User: The target is the transcription regulator PadR N-terminal domain-containing protein from Halorubrum.

Target sequence: MSSDSTTPTTDPETHRIRHTDLTMFQIDILAVCARLEASLGEVKGLAIKDGLEDVIGKPVNHGRLYPNLDELATKGLIEKGKIDDRSNSYRVTQEGFRVLDERRDHIARAIDGGA

Starting minibinder: DPYDELMDKVFNILLEKYKELKKTIKDKKIRKEKMKEIKKEVAKEFGLNVEILLGAFDIEPFDEVLEQ

Computed backbone of the complex, before any changes:
Amino acid sequence: MSSDSTTPTTDPETHRIRHTDLTMFQIDILAVCARLEASLGEVKGLAIKDGLEDVIGKPVNHGRLYPNLDELATKGLIEKGKIDDRSNSYRVTQEGFRVLDERRDHIARAIDGGA
Amino acid sequence: DPYDELMDKVFNILLEKYKELKKTIKDKKIRKEKMKEIKKEVAKEFGLNVEILLGAFDIEPFDEVLEQ
Repeated sequence: MSSDSTTPTTDPETHRIRHTDLTMFQIDILAVCARLEASLGEVKGLAIKDGLEDVIGKPVNHGRLYPNLDELATKGLIEKGKIDDRSNSYRVTQEGFRVLDERRDHIARAIDGGA
Repeated sequence: DPYDELMDKVFNILLEKYKELKKTIKDKKIRKEKMKEIKKEVAKEFGLNVEILLGAFDIEPFDEVLEQ
């Protein structure tokens, strides 16, 4: 969120991430991670990679995936944890789901407006 | 996209260095500390922010890839 002209507060903690602040790839990460969490529970990076490849229809490089996962974690949209001490786990936070809902509503309004 | 290509090149360099560490260092804590130093060196070599490599490329993803 770069502009805050409609709000009287300048407190950075009230500045919320918008779905338009993310790349399409980052939205896909959130969506894939959320879907996998519902079916698997704990989600590993390689599972997200595989899920993304299914959605995108082409290979996803590790060097593209992990920096984007870390950026999403820094933004508070994904929580990075550990599975024992062998693998990282990822889950979408409440804020991550809010951003996904925002994106869904945006698309739905366009489709409904066209109907 | 050039950034994604650079970061994938960096990932693969780090993965190969980690693979060599695993041949000789069995203690995961020691491997993690050595990889932290290796990440600093690689970041300097490629003109990258060290904190990005430290945050993005934990050793657990390397273990996952090698165990595939």

Reply: All structures and outcomes here are model predictions, with no experiment behind them.

User: What does A56G do to the binder?

Reply: It is predicted to diminish binding sharply. The binder's A56 sits in a loop, resting against target P67. Glycine only grazes target Y66, P67 and D70. Losing the methyl group probably costs a small hydrophobic contact and may loosen the loop. The starting design remains the baseline.

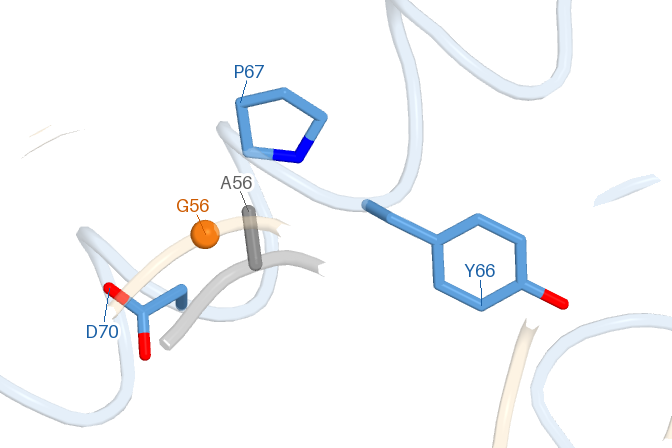
A56G beside target Y66, P67 and D70, with the old side chain in gray, the new one in orange and target residues in blue. Throughout, dashed lines are the polar contacts of just the one model drawn; the description keeps to bonds found in a majority of the models.

User: And P61S, in helix 4?

Reply: The modelled interface deteriorates badly. Serine lies against target Y66 as proline does, and binder E64 gains a hydrogen bond to that tyrosine. However, the binder's G55 backbone loses its hydrogen bond to target K80, and its A56 leaves target P67. Removing the rigid proline may unsettle the preceding loop in this sequence, and the substitution is dropped.

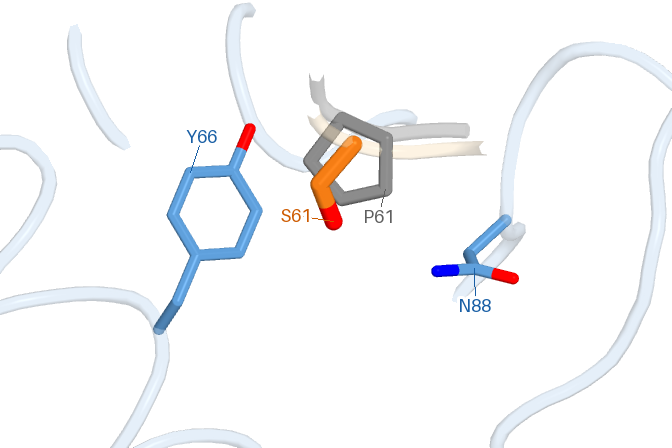
P61S with target Y66 and N88.

User: What about M7G/K32P/E67V?

Reply: This candidate is much less likely to bind, by the model. In helix 1, binder position 7 loses its contact with target P67. In helix 2, P32 meets target D85, replacing a lysine that sits near the like-charged target K82. In helix 4, V67 gives up the salt bridge to target R86. The pose shifts, and new contacts with the target's P67 and R86 come with losses at its G63 and Y66. Glycine and proline can both destabilize helices, but no one substitution can be blamed.

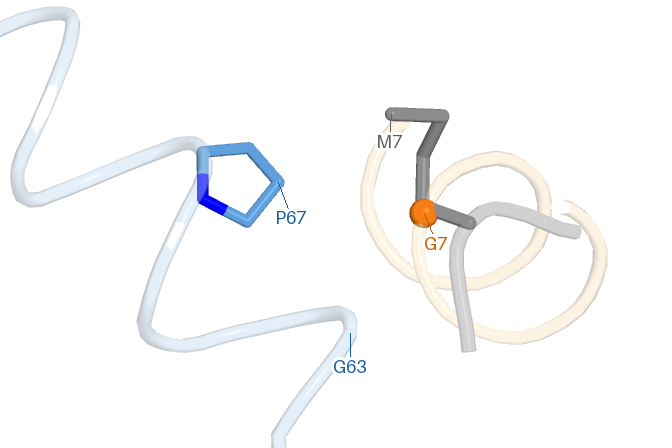
M7G with target G63 and P67.

User: How does D58Y/P61V/E64W fare?

Reply: It is predicted to be strongly deleterious. In the baseline, the binder's loop residue D58 forms a salt bridge with target K80 and a hydrogen bond with N88, while binder E64 hydrogen-bonds to target S87. The candidate adopts a different pose, with the new side chains against another patch that includes target R103, R104, I107 and A108. Trading acids for aromatic rings plausibly removes the polar pairings that locate the binder.

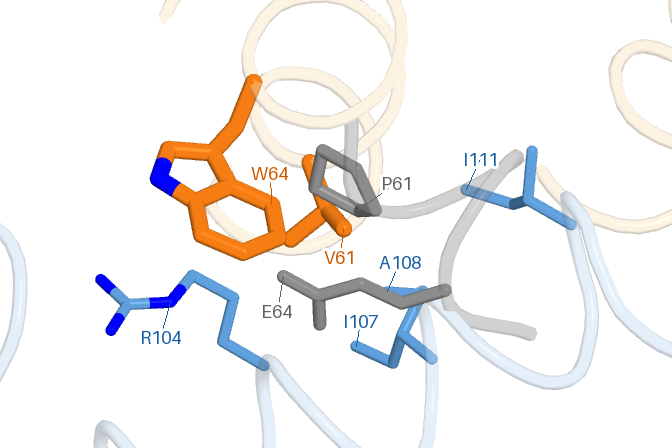
E64W and P61V with target R104, I107, A108 and I111, the old binder laid onto the new pose.

User: What happens with M7Y/E16L/A56G?

Reply: Predicted binding falls steeply. Binder positions 7 and 56 both lose their hold on target P67, and Y7 only brushes target G63. Position 16, in helix 1, has no lasting target contact as either residue. Since A56G alone does great harm, this says little about the other substitutions. The baseline is still the starting design.

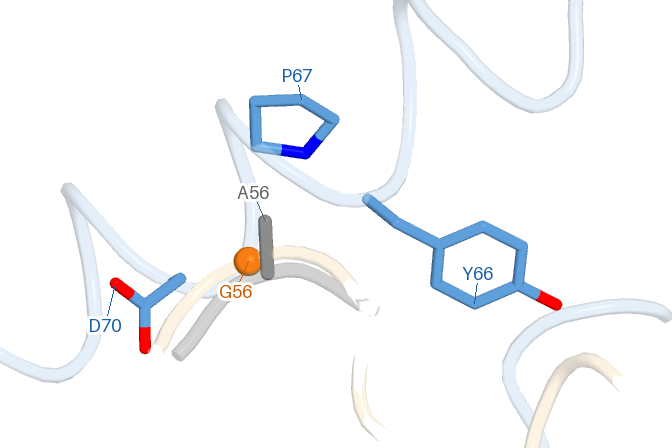
A56G with target Y66, P67 and D70.

User: And A56G/P61S/E67D?

Reply: The modelled interface improves, and this candidate becomes the baseline. The binder's G56 again only skims the target, its S61 stays against target Y66, and its shorter D67 keeps the salt bridge to target R86. Meanwhile binder E64 trades its hydrogen bond to target S87 for bonds to the backbone of target G45 and L46. Backbone NH groups at the start of a helix suit a carboxylate well, which may explain the gain. A56G and P61S are each deleterious alone, and E67D is not isolated, so the credit belongs to the combination.

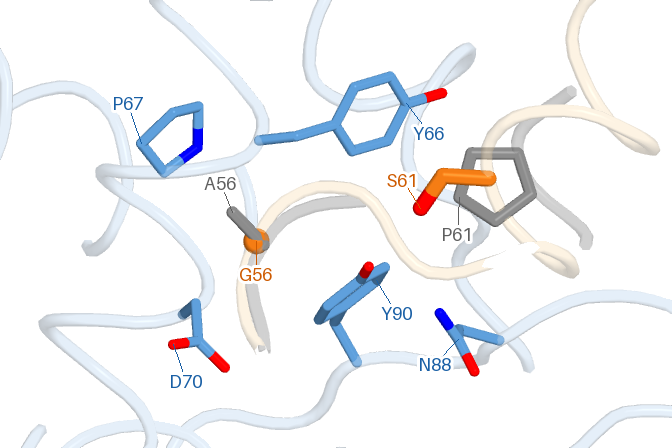
P61S and A56G with target Y66, P67, D70, N88 and Y90.

User: What does E64L do on that baseline?

Reply: It makes the design far less likely to bind, by the model, which finds no reliable placement for it. Binder E64 nestles against target K44, G45 and L46, hydrogen-bonding to the G45 and L46 backbone and to Y66. Leucine cannot make those bonds, suggesting that this spot needs a polar group.

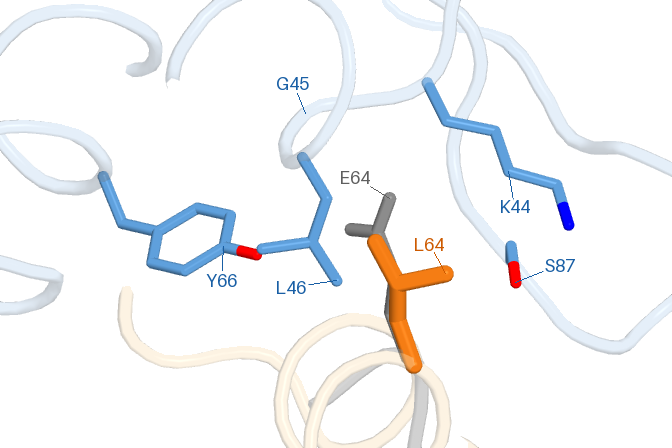
E64L with target K44, G45, L46, Y66 and S87, the variant laid onto the earlier design's pose.

User: What about E5A?

Reply: It is predicted to be neutral. This position in the binder's helix 1 makes no consistent target contact as glutamate or alanine, and both suit a helix. The baseline keeps E5.

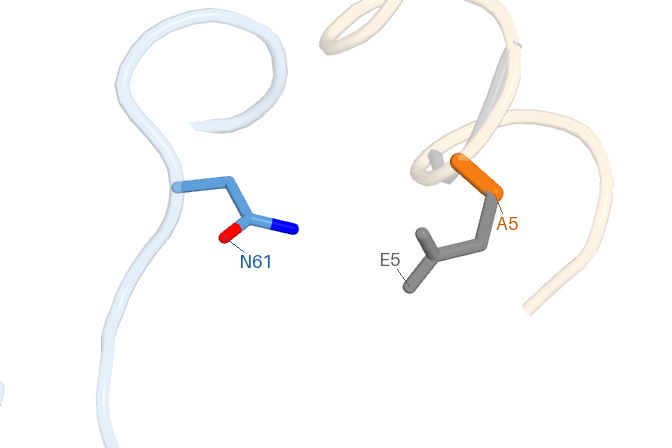
E5A with target N61.

User: How about K28A/E60K/S61N?

Reply: Together they are predicted to diminish binding. In binder helix 2, A28 loses the lysine's hydrogen bond to the backbone of target D85. In helix 4, the charge reversal at position 60 breaks the salt bridge to target K82, although K60 reaches the backbone of target D84. Binder N61 still touches target Y66, but E64 loses its bond to target G45. Any of these losses could contribute, and the candidate is set aside.

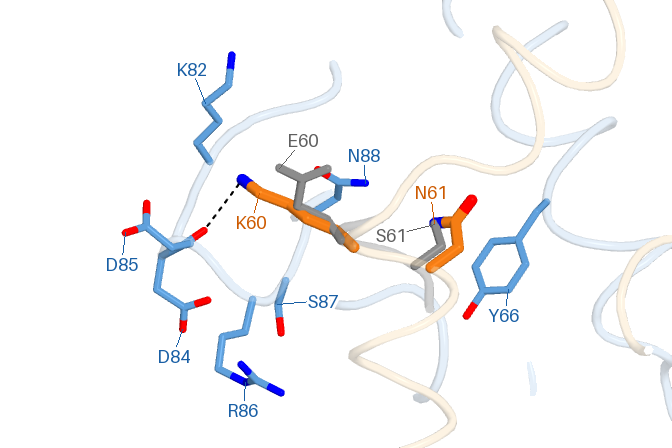
E60K and S61N with target Y66, K82, D84, D85, R86, S87 and N88.

User: And I52H, in helix 3?

Reply: The modelled interface deteriorates markedly. Binder I52 only grazes target P67, and histidine makes no lasting contact. Binder M7 also leaves target G63, and binder K32 moves near the like-charged target K82. These small changes hardly explain so large a drop, though isoleucine may help hold the binder's own helices together.

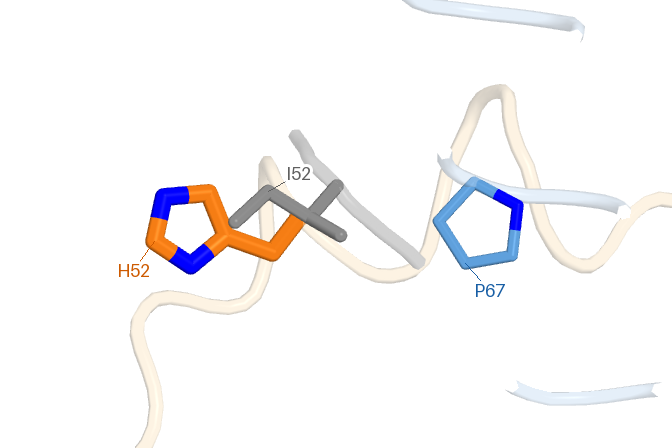
I52H with target P67.

User: What is the effect of E64Y?

Reply: It is predicted to be severely deleterious, with no trustworthy pose. Tyrosine can hydrogen-bond, but a bulky, neutral ring apparently cannot replace the binder's carboxylate against target G45, L46 and Y66. Taken with E64L, this suggests that the site needs glutamate's charge or shape.

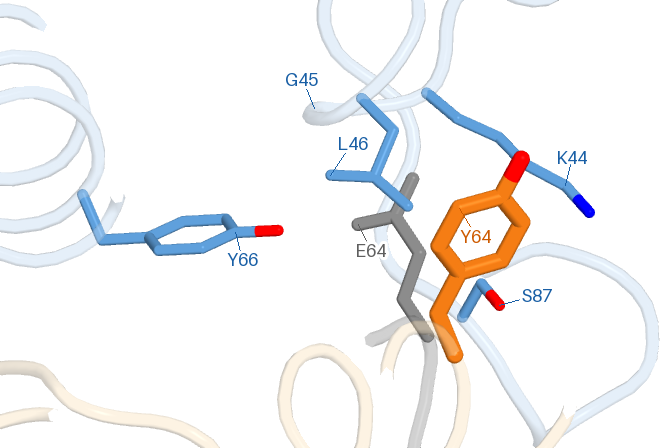
E64Y with target K44, G45, L46, Y66 and S87, the variant laid onto the earlier design's pose.

User: What about M7E/F57Y/S61Y?

Reply: This candidate is much less likely to bind, by the model. Binder position 7 loses its contact with target G63 and puts an acid near target E71, where repulsion is expected. In the loop, Y57 keeps target P67 and makes a backbone hydrogen bond to D70, but lacks the phenylalanine's contacts with G63 and Y66. Binder Y61 adds hydrogen bonds to target D70 and K80, while binder G55 loses its bond to K80. The new bonds evidently do not compensate, though the substitutions' effects cannot be separated.

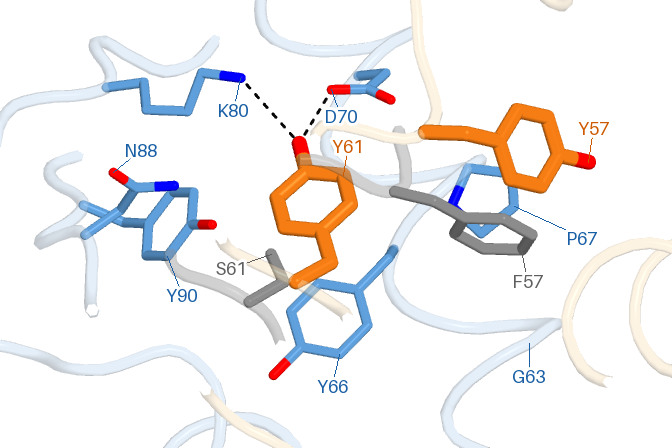
S61Y and F57Y with target G63, Y66, P67, D70, K80, N88 and Y90.

User: And G55Y/S61F/E64Y?

Reply: Predicted binding drops sharply, and the model cannot place the binder with confidence. Large rings replace the binder's G55, in helix 3, whose backbone bonds to target K80; its S61, beside target Y66; and its E64, at target G45 and L46. Crowding is possible, but E64Y alone already has this effect.

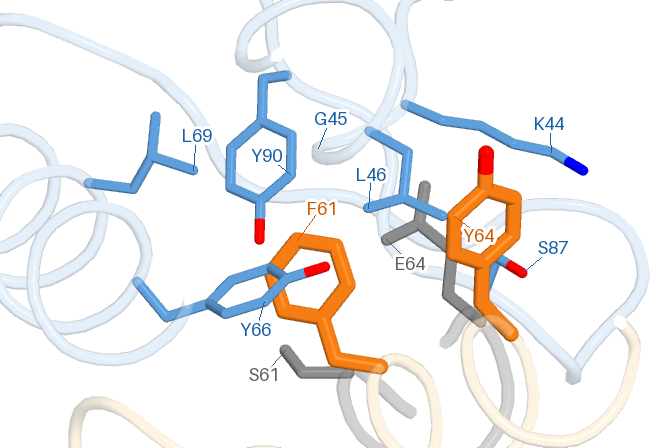
E64Y and S61F with target K44, G45, L46, Y66, L69, S87 and Y90, the variant laid onto the earlier design's pose.

User: What does V50P do?

Reply: It is predicted to boost binding and joins A56G/P61S/E67D in the baseline. Neither valine nor proline at this position in helix 3 keeps a target contact, but the contacts of binder helix 1 change. Its D4 gains a hydrogen bond to target N68, and its M7 moves from target G63 to P67. Its D8 leaves target N61 and now bonds to the G63 backbone through its own backbone. The effect seems indirect: proline is often comfortable in a helix's first turn and may stiffen the binder there.

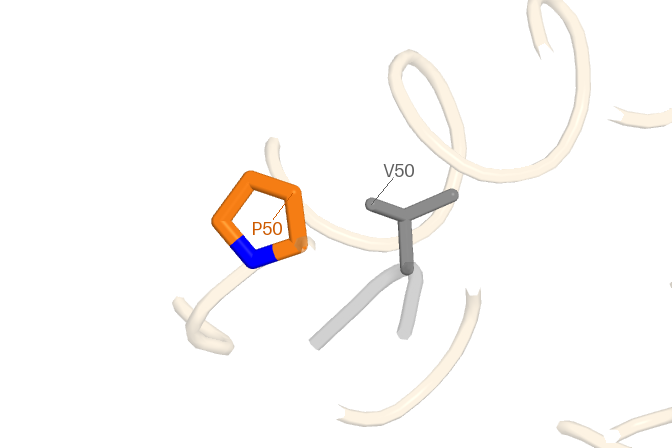
V50P, with no target residue close enough to be drawn.

User: How does Y3F/F11D/F57N fare?

Reply: The modelled interface deteriorates drastically, leaving no dependable pose. In the baseline, binder Y3, in helix 1, only brushes target E71. Binder F11, in the same helix, covers target H62, G63, Y66 and P67, and binder F57 also rests on P67. Replacing these phenylalanines with small polar residues probably strips away the hydrophobic center of the interface, though neither change is seen alone.

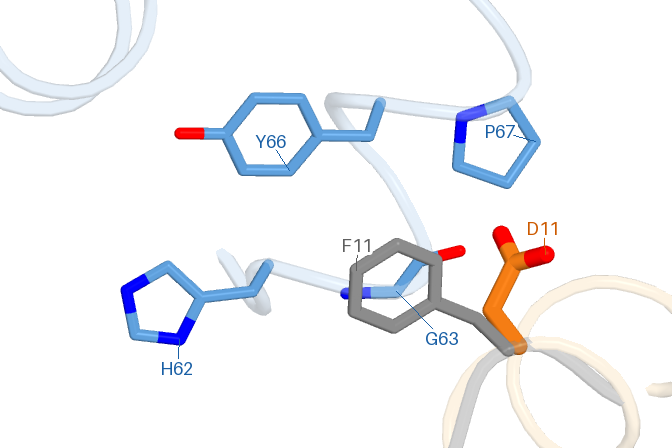
F11D with target H62, G63, Y66 and P67, the variant laid onto the earlier design's pose.

User: And G56Y?

Reply: It is predicted to be highly deleterious. Binder G56 scarcely meets target D70 and K80, whereas tyrosine lies against target P67, D70 and E71 and hydrogen-bonds to E71. Elsewhere, binder F11 loses target P67, and binder D8 returns to its earlier contacts. The ring may displace better interactions or strain the loop, so more contact at one position need not help. The baseline keeps G56.

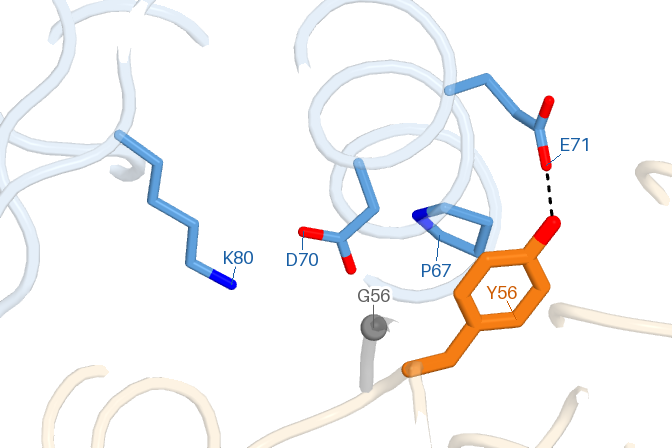
G56Y with target P67, D70, E71 and K80.

User: Which design is best overall?

Reply: The one carrying V50P/A56G/P61S/E67D. It is far more likely to bind than the starting design, by the model, and its interface is predicted with confidence.

Its sequence is: DPYDELMDKVFNILLEKYKELKKTIKDKKIRKEKMKEIKKEVAKEFGLNPEILLGGFDIESFDEVLDQ

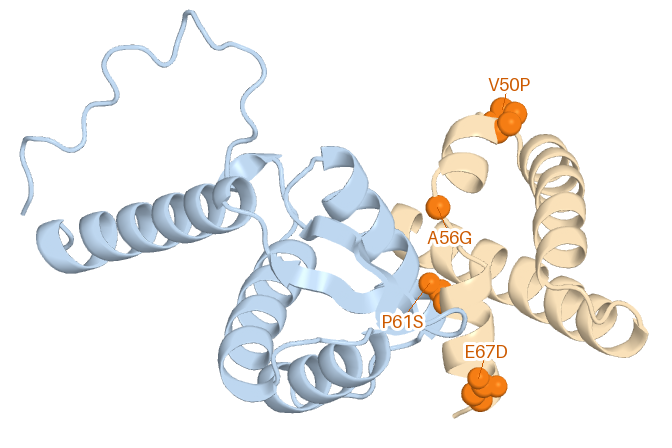
The whole final complex, with the target in pale blue, the binder in pale orange and the side chains that differ from the start as orange spheres.

User: What does this target want from a binder?

Reply: The predictions favor hydrophobic side chains at binder positions 7, 11 and 57, here methionine and phenylalanines, covering the target helix around Y66 and P67. Acids surround that patch. Glutamate at binder position 64, bonding to target Y66 and the G45 and L46 backbone, has the clearest support. The binder's D4, D58, E60 and D67 pair with the target's R64, K80, K82 and R86 respectively, though their individual worth is not established.

Away from the main contacts, the model favors proline at binder position 50 and isoleucine over histidine at 52, while position 5 tolerates alanine. Position 56 does best with a small residue, and G56 and S61 are favored as a set with D67, although each harms the starting design alone. The predictions argue against leucine or tyrosine at 64 and tyrosine at 56 and, less directly, against making the phenylalanine positions polar or removing the acids that face the target's basic residues.